The target was the bacterial protein GlcG.

Target sequence: MKRLLLAITAGALSFAAQAQVPQYGNSVNLEQAKKAIAAGQAEARKNGWPVAIAILDTSGNLVAYEKMDNTQTASIQVAIDKGKSAAIYRRPTKVFEDIVAKGGAGLRVMNLRDASVVDGGLPIVVDGKVIGGIGVSGVAGDQDGVVAKAGADALK

Starting minibinder sequence: GFADLPPRVQRMFVEEMREVRGDMPHLGRSLAKRHDMTDEEKRRMQRRVLRNEKKAVLEDFAEALAGESPRVQEIVRELAIAVFAALARQIN

Here is the predicted structure of the unmutated complex.
């Protein structure tokens, strides 16, 4: 019986790729990016979490970046990678994390170009359209996600 | 133990566990190549995948062996759990 590596992945990716994924709008500008970073930083400071926060546009290019003091060096690029993934795939990096964690065909997500598979990346959605992505790294992935949400929600 | 299982069940168990033992090192190698994950994130992912694989394999054995005696079913379950425990120890 071969159920190993046969995945729920195709269903999850199809669901995420259908009409529920927002269309792109105009890319986030610098003022918006600074506002998102400030809100994410406030959430991180409230909790004592040193993180890096990156804001990427709809093409996956960096718009703004902040590294809080005492943030681990590895998180510098990881934050950028998470935000790029969220922008170019228009879905949270946690969606990819959960798909990989199920095993089977879900492991194929790790072959996708520029896909991050760890929580902490979110699309930035304004007026129902994706205008970029926010990526956060420095603490546990779910905590990175809390910071990312605070940042993304500041522009709603 | 294993020697108490019907030969068909022995072969099925060995084959299923061979697949699991092959899949986990492949996952480990794929994760090792990633530059966008910390070592802790890689280990956490390995543990999550292994936990989900264990659940799926135990469910598959429960279905495949439903017609076997309760003793055969118990032995297979216990042996599978031991294999997954050994794999979990290898992640660290």
């Amino acid at each position: 019986m071969k159920r190993l590596l046969l995945a729920i992945t195709a269903g999850a990716l199809s669901f995420a790729a259908q009409a529920q994924v927002p269309q792109y709008g105009n890319s986030v500008n610098l003022e918006q990016a600074k506002k998102a970073i400030a809100a994410g930083q406030a959430e991180a400071r409230k909790n004592g979490w040193p993180v890096a926060i990156a804001i990427l546009d709809t093409s996956g290019n960096l718009v703004a970046y902040e590294k809080m003091d005492n943030t681990q060096t590895a998180s510098i690029q990881v934050a950028i990678d998470k935000g790029k993934s969220a922008a170019i795939y228009r879905r949270p990096t946690k969606v990819f994390e959960d798909i990989v964690a199920k095993g089977g065909a879900g492991l194929r997500v790790m072959n996708l170009r520029d896909a991050s598979v760890v929580d902490g990346g979110l699309p930035i959605v304004v007026d129902g359209k994706v205008i970029g992505g926010i990526g956060v790294s420095g603490v546990a992935g779910d905590q990175d996600g809390v910071v990312a949400k605070a940042g993304a929600d500041a522009l709603k | 133990g294993f020697a108490d299982l019907p030969p068909r069940v022995q072969r099925m168990f060995v084959e299923e566990m061979r697949e699991v033992r092959g899949d986990m090192p492949h996952l480990g190698r794929s994760l090792a190549k990633r530059h966008d994950m910390t070592d802790e994130e890689k280990r956490r992912m390995q543990r999550r995948v292994l936990r989900n694989e264990k659940k799926a394999v135990l469910e598959d054995f429960a279905e495949a062996l439903a017609g076997e005696s309760p003793r055969v079913q118990e032995i297979v379950r216990e042996l599978a759990i031991a294999v997954f425990a050994a794999l979990a120890r290898q992640i660290n």

All structures and effects on binding described here were predicted by computation, and none was measured at the bench.

The first mutant combined P25I and E53L, and it was expected to be a stronger binder than the starting design. Binder position 25, in helix 1, had no lasting contact with the target as either proline or isoleucine. In helix 2, Glu53 had grazed the target's Leu5, Gly103 and Gly104, whereas Leu53 only brushed its Lys102. The gains appeared elsewhere, as binder His26 settled against target Leu107 and binder Ser30 against target Met110. Removing a proline may have let helix 1 sit better on this hydrophobic patch, but neither change was tested alone. Both were carried forward into the parent sequence.

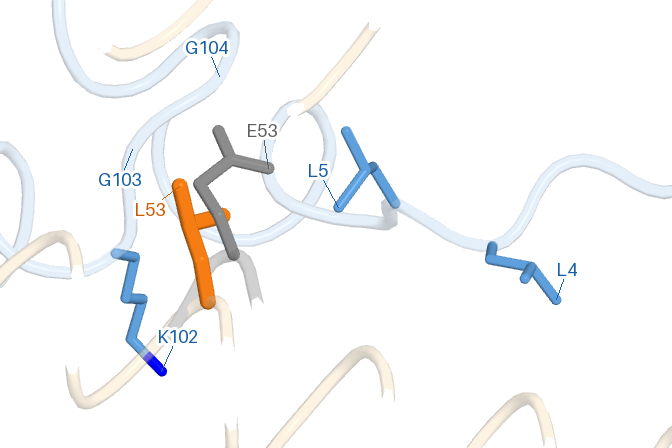
The E53L site, with the old side chain in gray, the new one in orange, and target residues Leu4, Leu5, Lys102, Gly103 and Gly104 in blue. Throughout, dashed lines are the polar contacts of just the one model drawn; the text follows the consensus of the predictions, so the two can differ.

R21I left predicted binding about where it was. Neither arginine nor isoleucine at this helix 1 position engaged the target, which probably explains why losing the charge mattered so little. The parent sequence was kept.

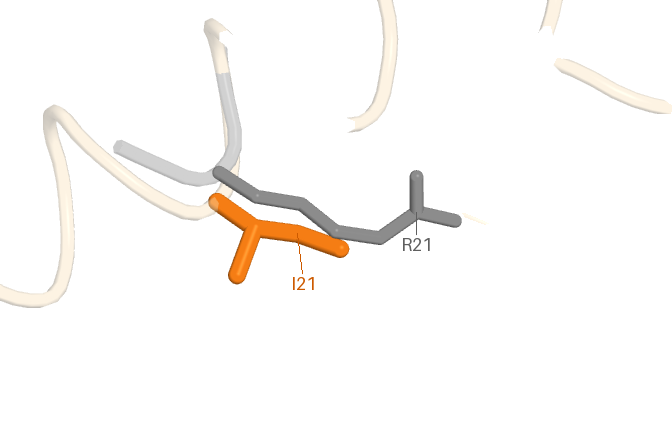
The R21I site, with no target residue near enough to be drawn.

The mutant carrying R34P and E41Q was strongly disfavored by the calculation. In the parent sequence, the loop residue Arg34 hydrogen-bonded to the backbone of target Met110 and Ala115 and rested against Met110. Binder Glu41, in helix 2, lay against target Val118, near the like charge of Asp144. The mutant could not be placed reliably on the target. Proline cannot donate hydrogen bonds and restricts loop shape, so losing Arg34 was a plausible cause, although a share for E41Q could not be excluded.

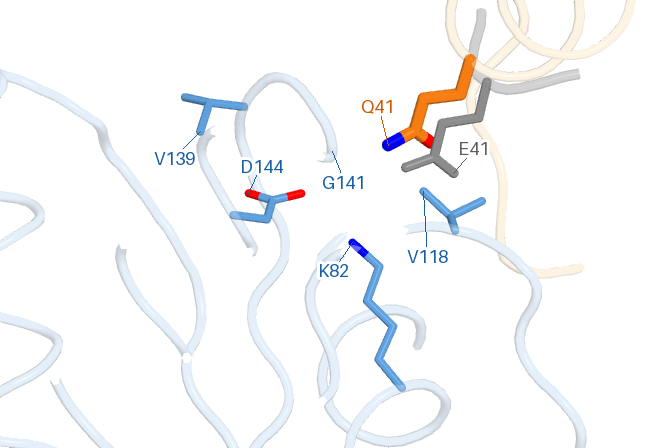
The E41Q site with target Lys82, Val118, Val139, Gly141 and Asp144.

With R48Y and E63R together, the design was expected to be a weaker binder. Arg48, in binder helix 2, had formed salt bridges with target Glu97 and Asp98 and touched Ala101, despite the nearby positive charge of Lys94. Tyr48 instead hydrogen-bonded to Lys94 and Asp98 and leaned on Glu97 and Ala101. Binder position 63 made no persistent contact in either form. Binder Met45 also lost touch with target Ala101, and binder Asp60 with target Leu4. Neutral hydrogen bonds seemed a poor exchange for the salt bridges.

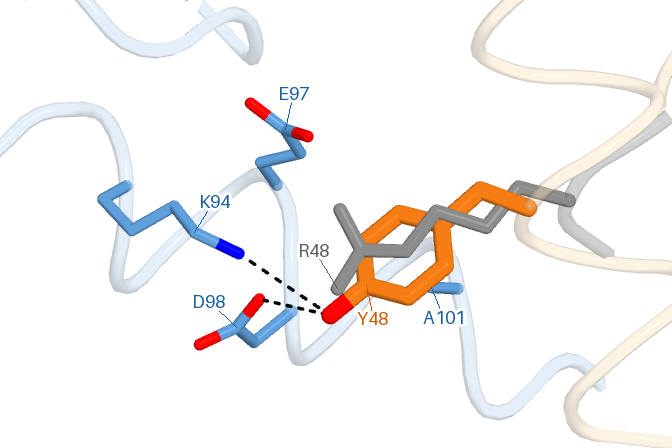
The R48Y site with target Lys94, Glu97, Asp98 and Ala101.

Pairing R21I with D60E made no appreciable difference to the prediction. Binder position 21 again stayed clear of the target. Asp60, in helix 2, had rested on target Leu4, and the longer Glu60 gave up that contact, which suggested that it was worth little. Neither change was retained.

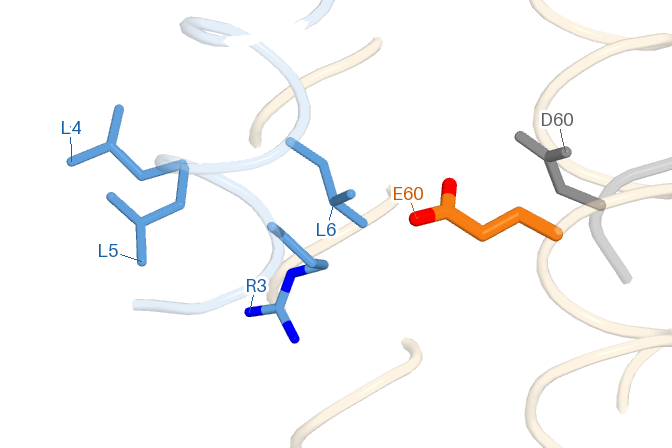
The D60E site with target Arg3, Leu4, Leu5 and Leu6.

L27W and S30W, both in helix 1, gave a mutant expected to be a much weaker binder. Binder Leu27 had lain against target Leu107, and binder Ser30 against target Met110. With the tryptophans in place, no trustworthy arrangement of the complex emerged. A hydrophobic patch can only accept side chains that fit, and one or both indole rings were probably too bulky for this one.

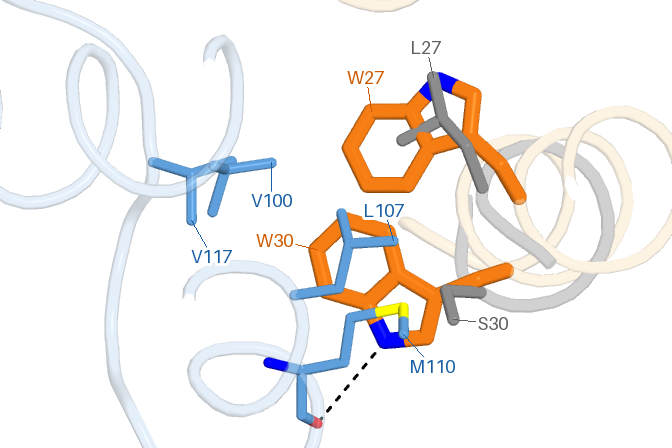
The L27W and S30W sites with target Val100, Leu107, Met110 and Val117.

The loop changes R34V and M37A were heavily disfavored by the calculation. Valine could not reproduce the hydrogen bonds from binder Arg34 to the backbone of target Met110 and Ala115, and alanine lacked the reach that had let binder Met37 cover target Val117 and Val118. The mutant's position on the target became uncertain. Both mutants that replaced Arg34 thus fared very badly, which pointed to it as an anchor, though each carried another change as well.

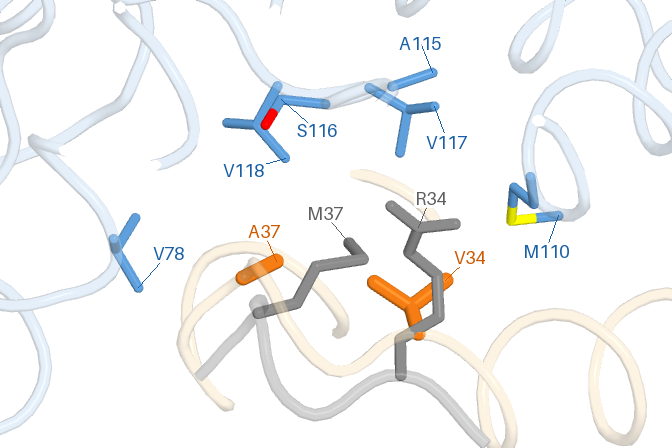
The R34V and M37A sites with target Val78, Met110, Ala115, Ser116, Val117 and Val118.

R48Y on its own was expected to be a weaker binder than the parent sequence. Tyr48 lay against target Glu97 and Ala101 and hydrogen-bonded to Asp98, but the arginine's salt bridges were gone, as were the contacts of binder Met45 with target Ala101 and binder Asp60 with target Leu4. New salt bridges from binder Glu16, Glu19 and Asp23 to target Arg3 did not make up the difference. This mutant isolated the cost of R48Y and supported the inference that the target's acidic pair prefers a positive partner.

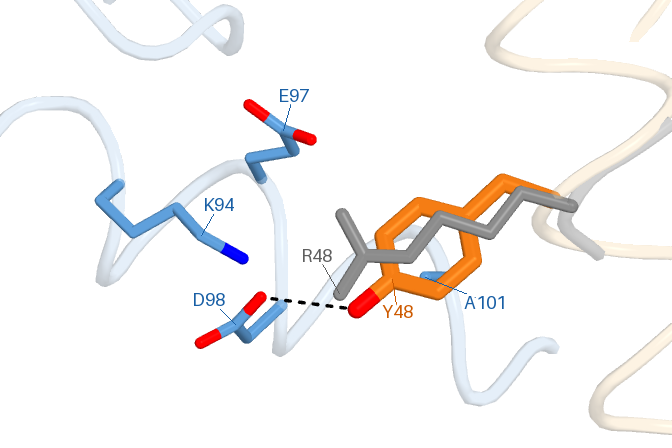
R48Y as a single change, beside target Lys94, Glu97, Asp98 and Ala101.

When E41R was combined with L53I, the calculation disfavored the result. Arg41 kept the contact with target Val118 and removed the like-charge pairing with target Asp144, while Ile53 skimmed target Lys102 just as leucine had. However, binder Met37 came away from target Val117, and binder Asp60 from target Leu4. The long arginine may have disturbed the packing of the neighboring loop, or the branched isoleucine may have suited helix 2 less well.

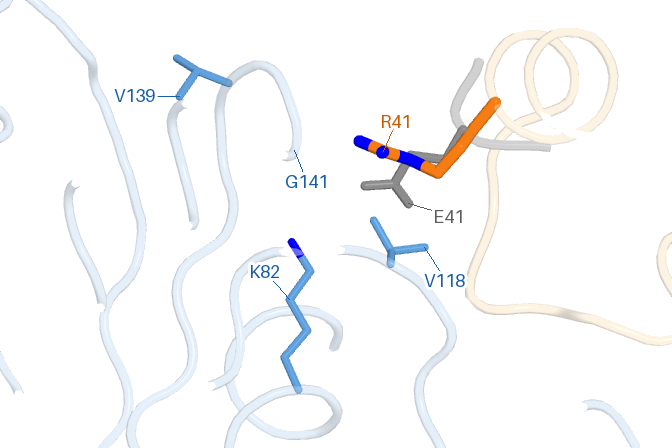
The E41R site with target Lys82, Val118, Val139 and Gly141.

E19I was neither favored nor disfavored. Glu19, in binder helix 1, had made only glancing contact with target Leu5, and Ile19 found no regular partner. The added hydrophobic surface apparently went unused, and the parent sequence stood.

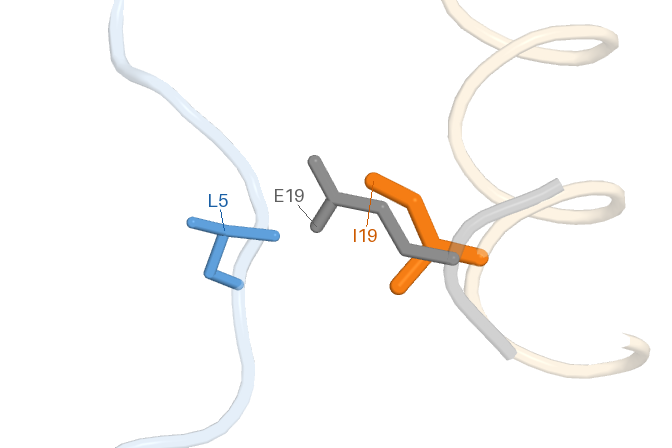
The E19I site with target Leu5.

Introducing E16Y and M45Y produced what was expected to be a far weaker binder. Glu16, in binder helix 1, had merely brushed target Leu4 and Leu5, but Met45, in helix 2, had nestled among target Glu97, Val100 and Ala101. The mutant had no dependable bound structure. A rigid aromatic ring may not have fitted where flexible methionine did, although the two changes were not separated.

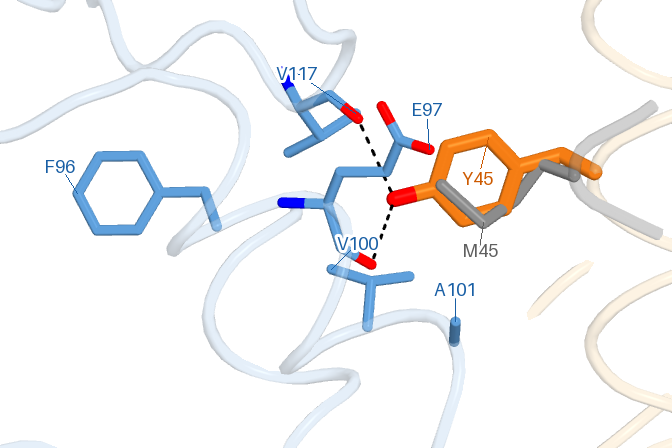
The M45Y site with target Phe96, Glu97, Val100, Ala101 and Val117.

The A82E mutant was expected to bind about as well as the parent sequence, and it was not adopted. This helix 3 position lay away from the target before and after the change, so the new charge presumably had nothing there to attract or repel.

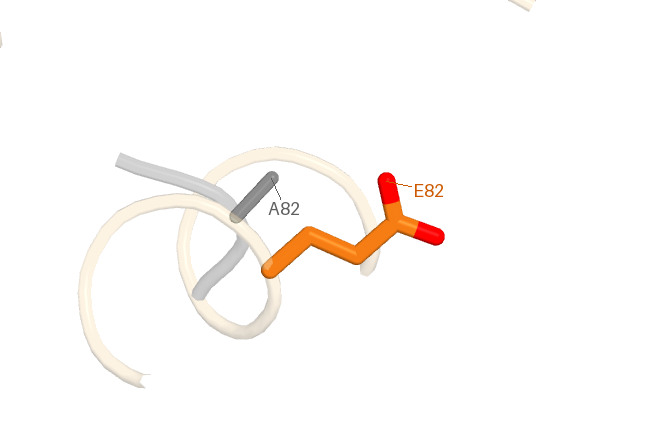
The A82E site, with no target residue within drawing range.

Tried alone, D60E again left the prediction essentially unchanged. The contact between binder Asp60 and target Leu4 disappeared without evident cost, so its loss was unlikely to explain the setbacks of the mutants containing R48Y or E41R. The parent sequence kept its aspartate.

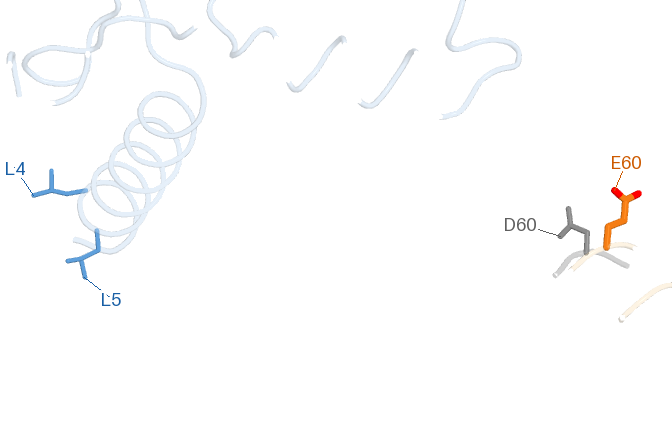
D60E as a single change, beside target Leu4 and Leu5.

D36W, in the binder's loop, was sharply disfavored by the calculation. Asp36 had sat near the like charge of target Asp81. Trp36 lay against target Gln77 instead, and binder Asp23 gained a hydrogen bond to the backbone of target Gly104 and a contact with Leu107. These seemingly helpful contacts did not explain the result. One possibility was that the small, polar aspartate supported the loop shape that presented Arg34 and Met37 to the target.

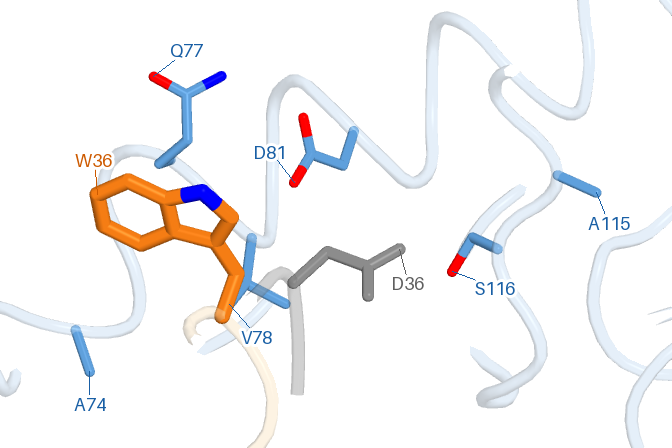
The D36W site with target Ala74, Gln77, Val78, Asp81, Ala115 and Ser116.

For G22A with A86I, predicted binding stayed roughly level. Neither position 22 in binder helix 1 nor position 86 in helix 3 held a contact with the target, before or after. Binder Asp60 slipped off target Leu4, once more with little apparent consequence, and the changes were not carried forward.

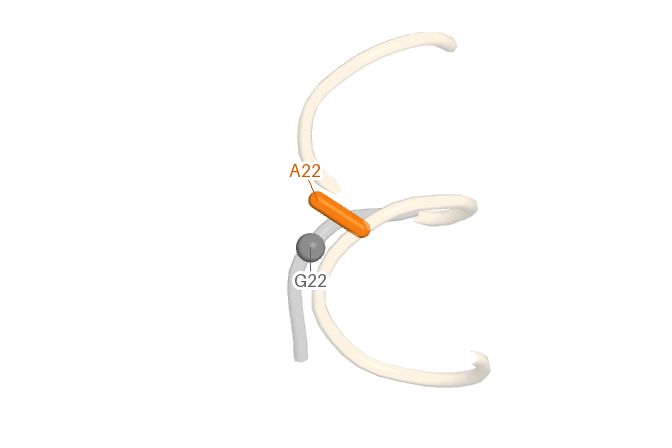
The G22A site, with no target residue close enough to appear.

A86P was favored by the calculation and became part of the parent sequence. Like alanine, proline at this helix 3 position made no sustained contact with the target, yet binder Asp23 gained a hydrogen bond to the backbone of target Gly104. Proline tends to bend or end a helix, so it may have adjusted the binder's fold in a way that isoleucine had not. Any such effect was indirect, and the local contacts could not account for it.

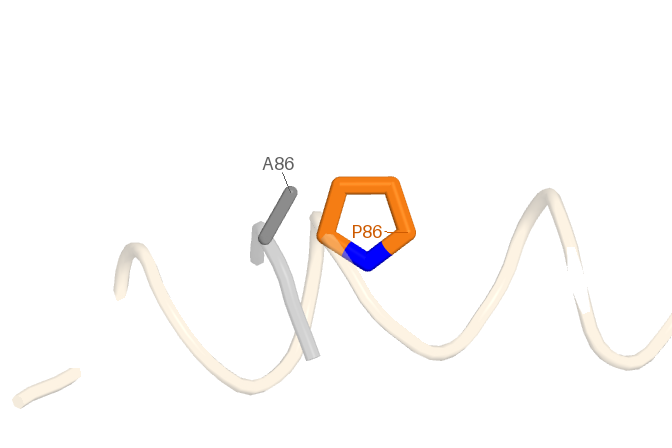
The A86P site, with no target residue near enough to be shown.

With H26F added, the mutant was expected to be a stronger binder, and this change was also kept. His26, in binder helix 1, had already rested on target Leu107, and Phe26 retained that partner. Phenylalanine offers a slightly larger ring without polar nitrogens, which probably matched the leucine better. A salt bridge also formed between binder Glu16 and target Arg3 and may have contributed.

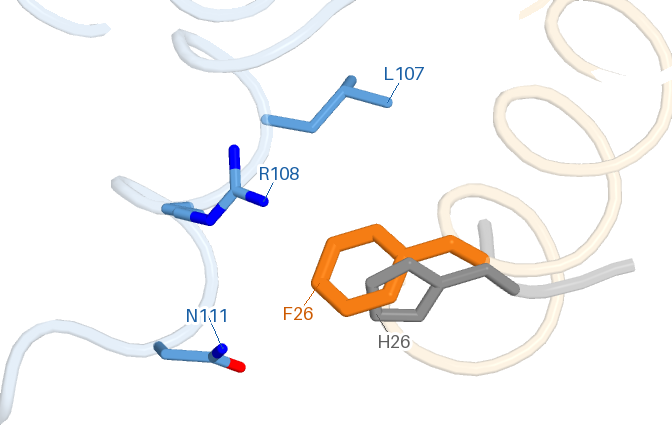
The H26F site with target Leu107, Arg108 and Asn111.

The best design overall carried P25I, H26F, E53L and A86P. It was expected to be a much stronger binder than the starting design, and its interface was modelled with confidence.

Final sequence: GFADLPPRVQRMFVEEMREVRGDMIFLGRSLAKRHDMTDEEKRRMQRRVLRNLKKAVLEDFAEALAGESPRVQEIVRELAIAVFAPLARQIN

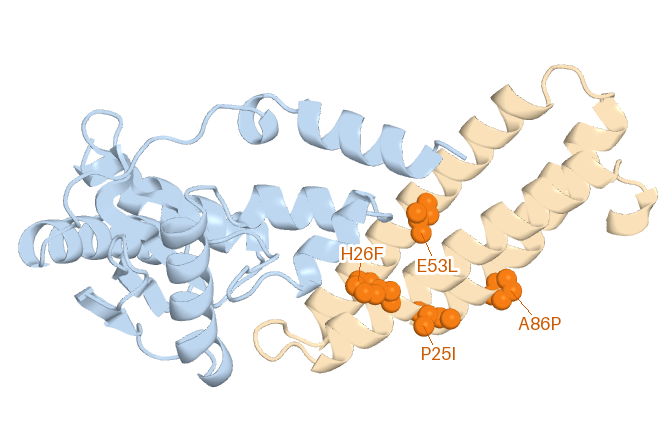
The whole final complex, with the target in pale blue, the binder in pale orange, and the side chains that differ from the start as orange spheres.

Taken together, the predictions favored a binder that covered target Leu107 and Met110 with a closely fitting, largely nonpolar face of helix 1, made of Phe26, Leu27, a small Ser30 and Leu31. In the loop, they favored keeping Arg34 to donate hydrogen bonds to the target backbone at Met110 and Ala115, aspartate at position 36, and the long, flexible Met37 over target Val117 and Val118. In helix 2, the preferred design had Met45 against target Val100 and Ala101, and a positive Arg48 facing target Glu97 and Asp98. Binder Glu16, Glu19 and Asp60 paired with target Arg3 in the final complex, though contacts in that region varied between mutants and seemed secondary.

The predictions argued against tryptophan at binder position 36 and tyrosine at 48. On the less certain evidence of paired changes, they also argued against bulky rings at 27, 30 and 45, and against replacing Arg34 or Met37. No mutant that removed the apparent charge conflicts at binder Asp36 or Glu41 was favored. Changes away from the interface were mostly neutral, but Pro86 and the pair of Ile25 and Leu53 were worth retaining, perhaps because they helped position the residues that met the target.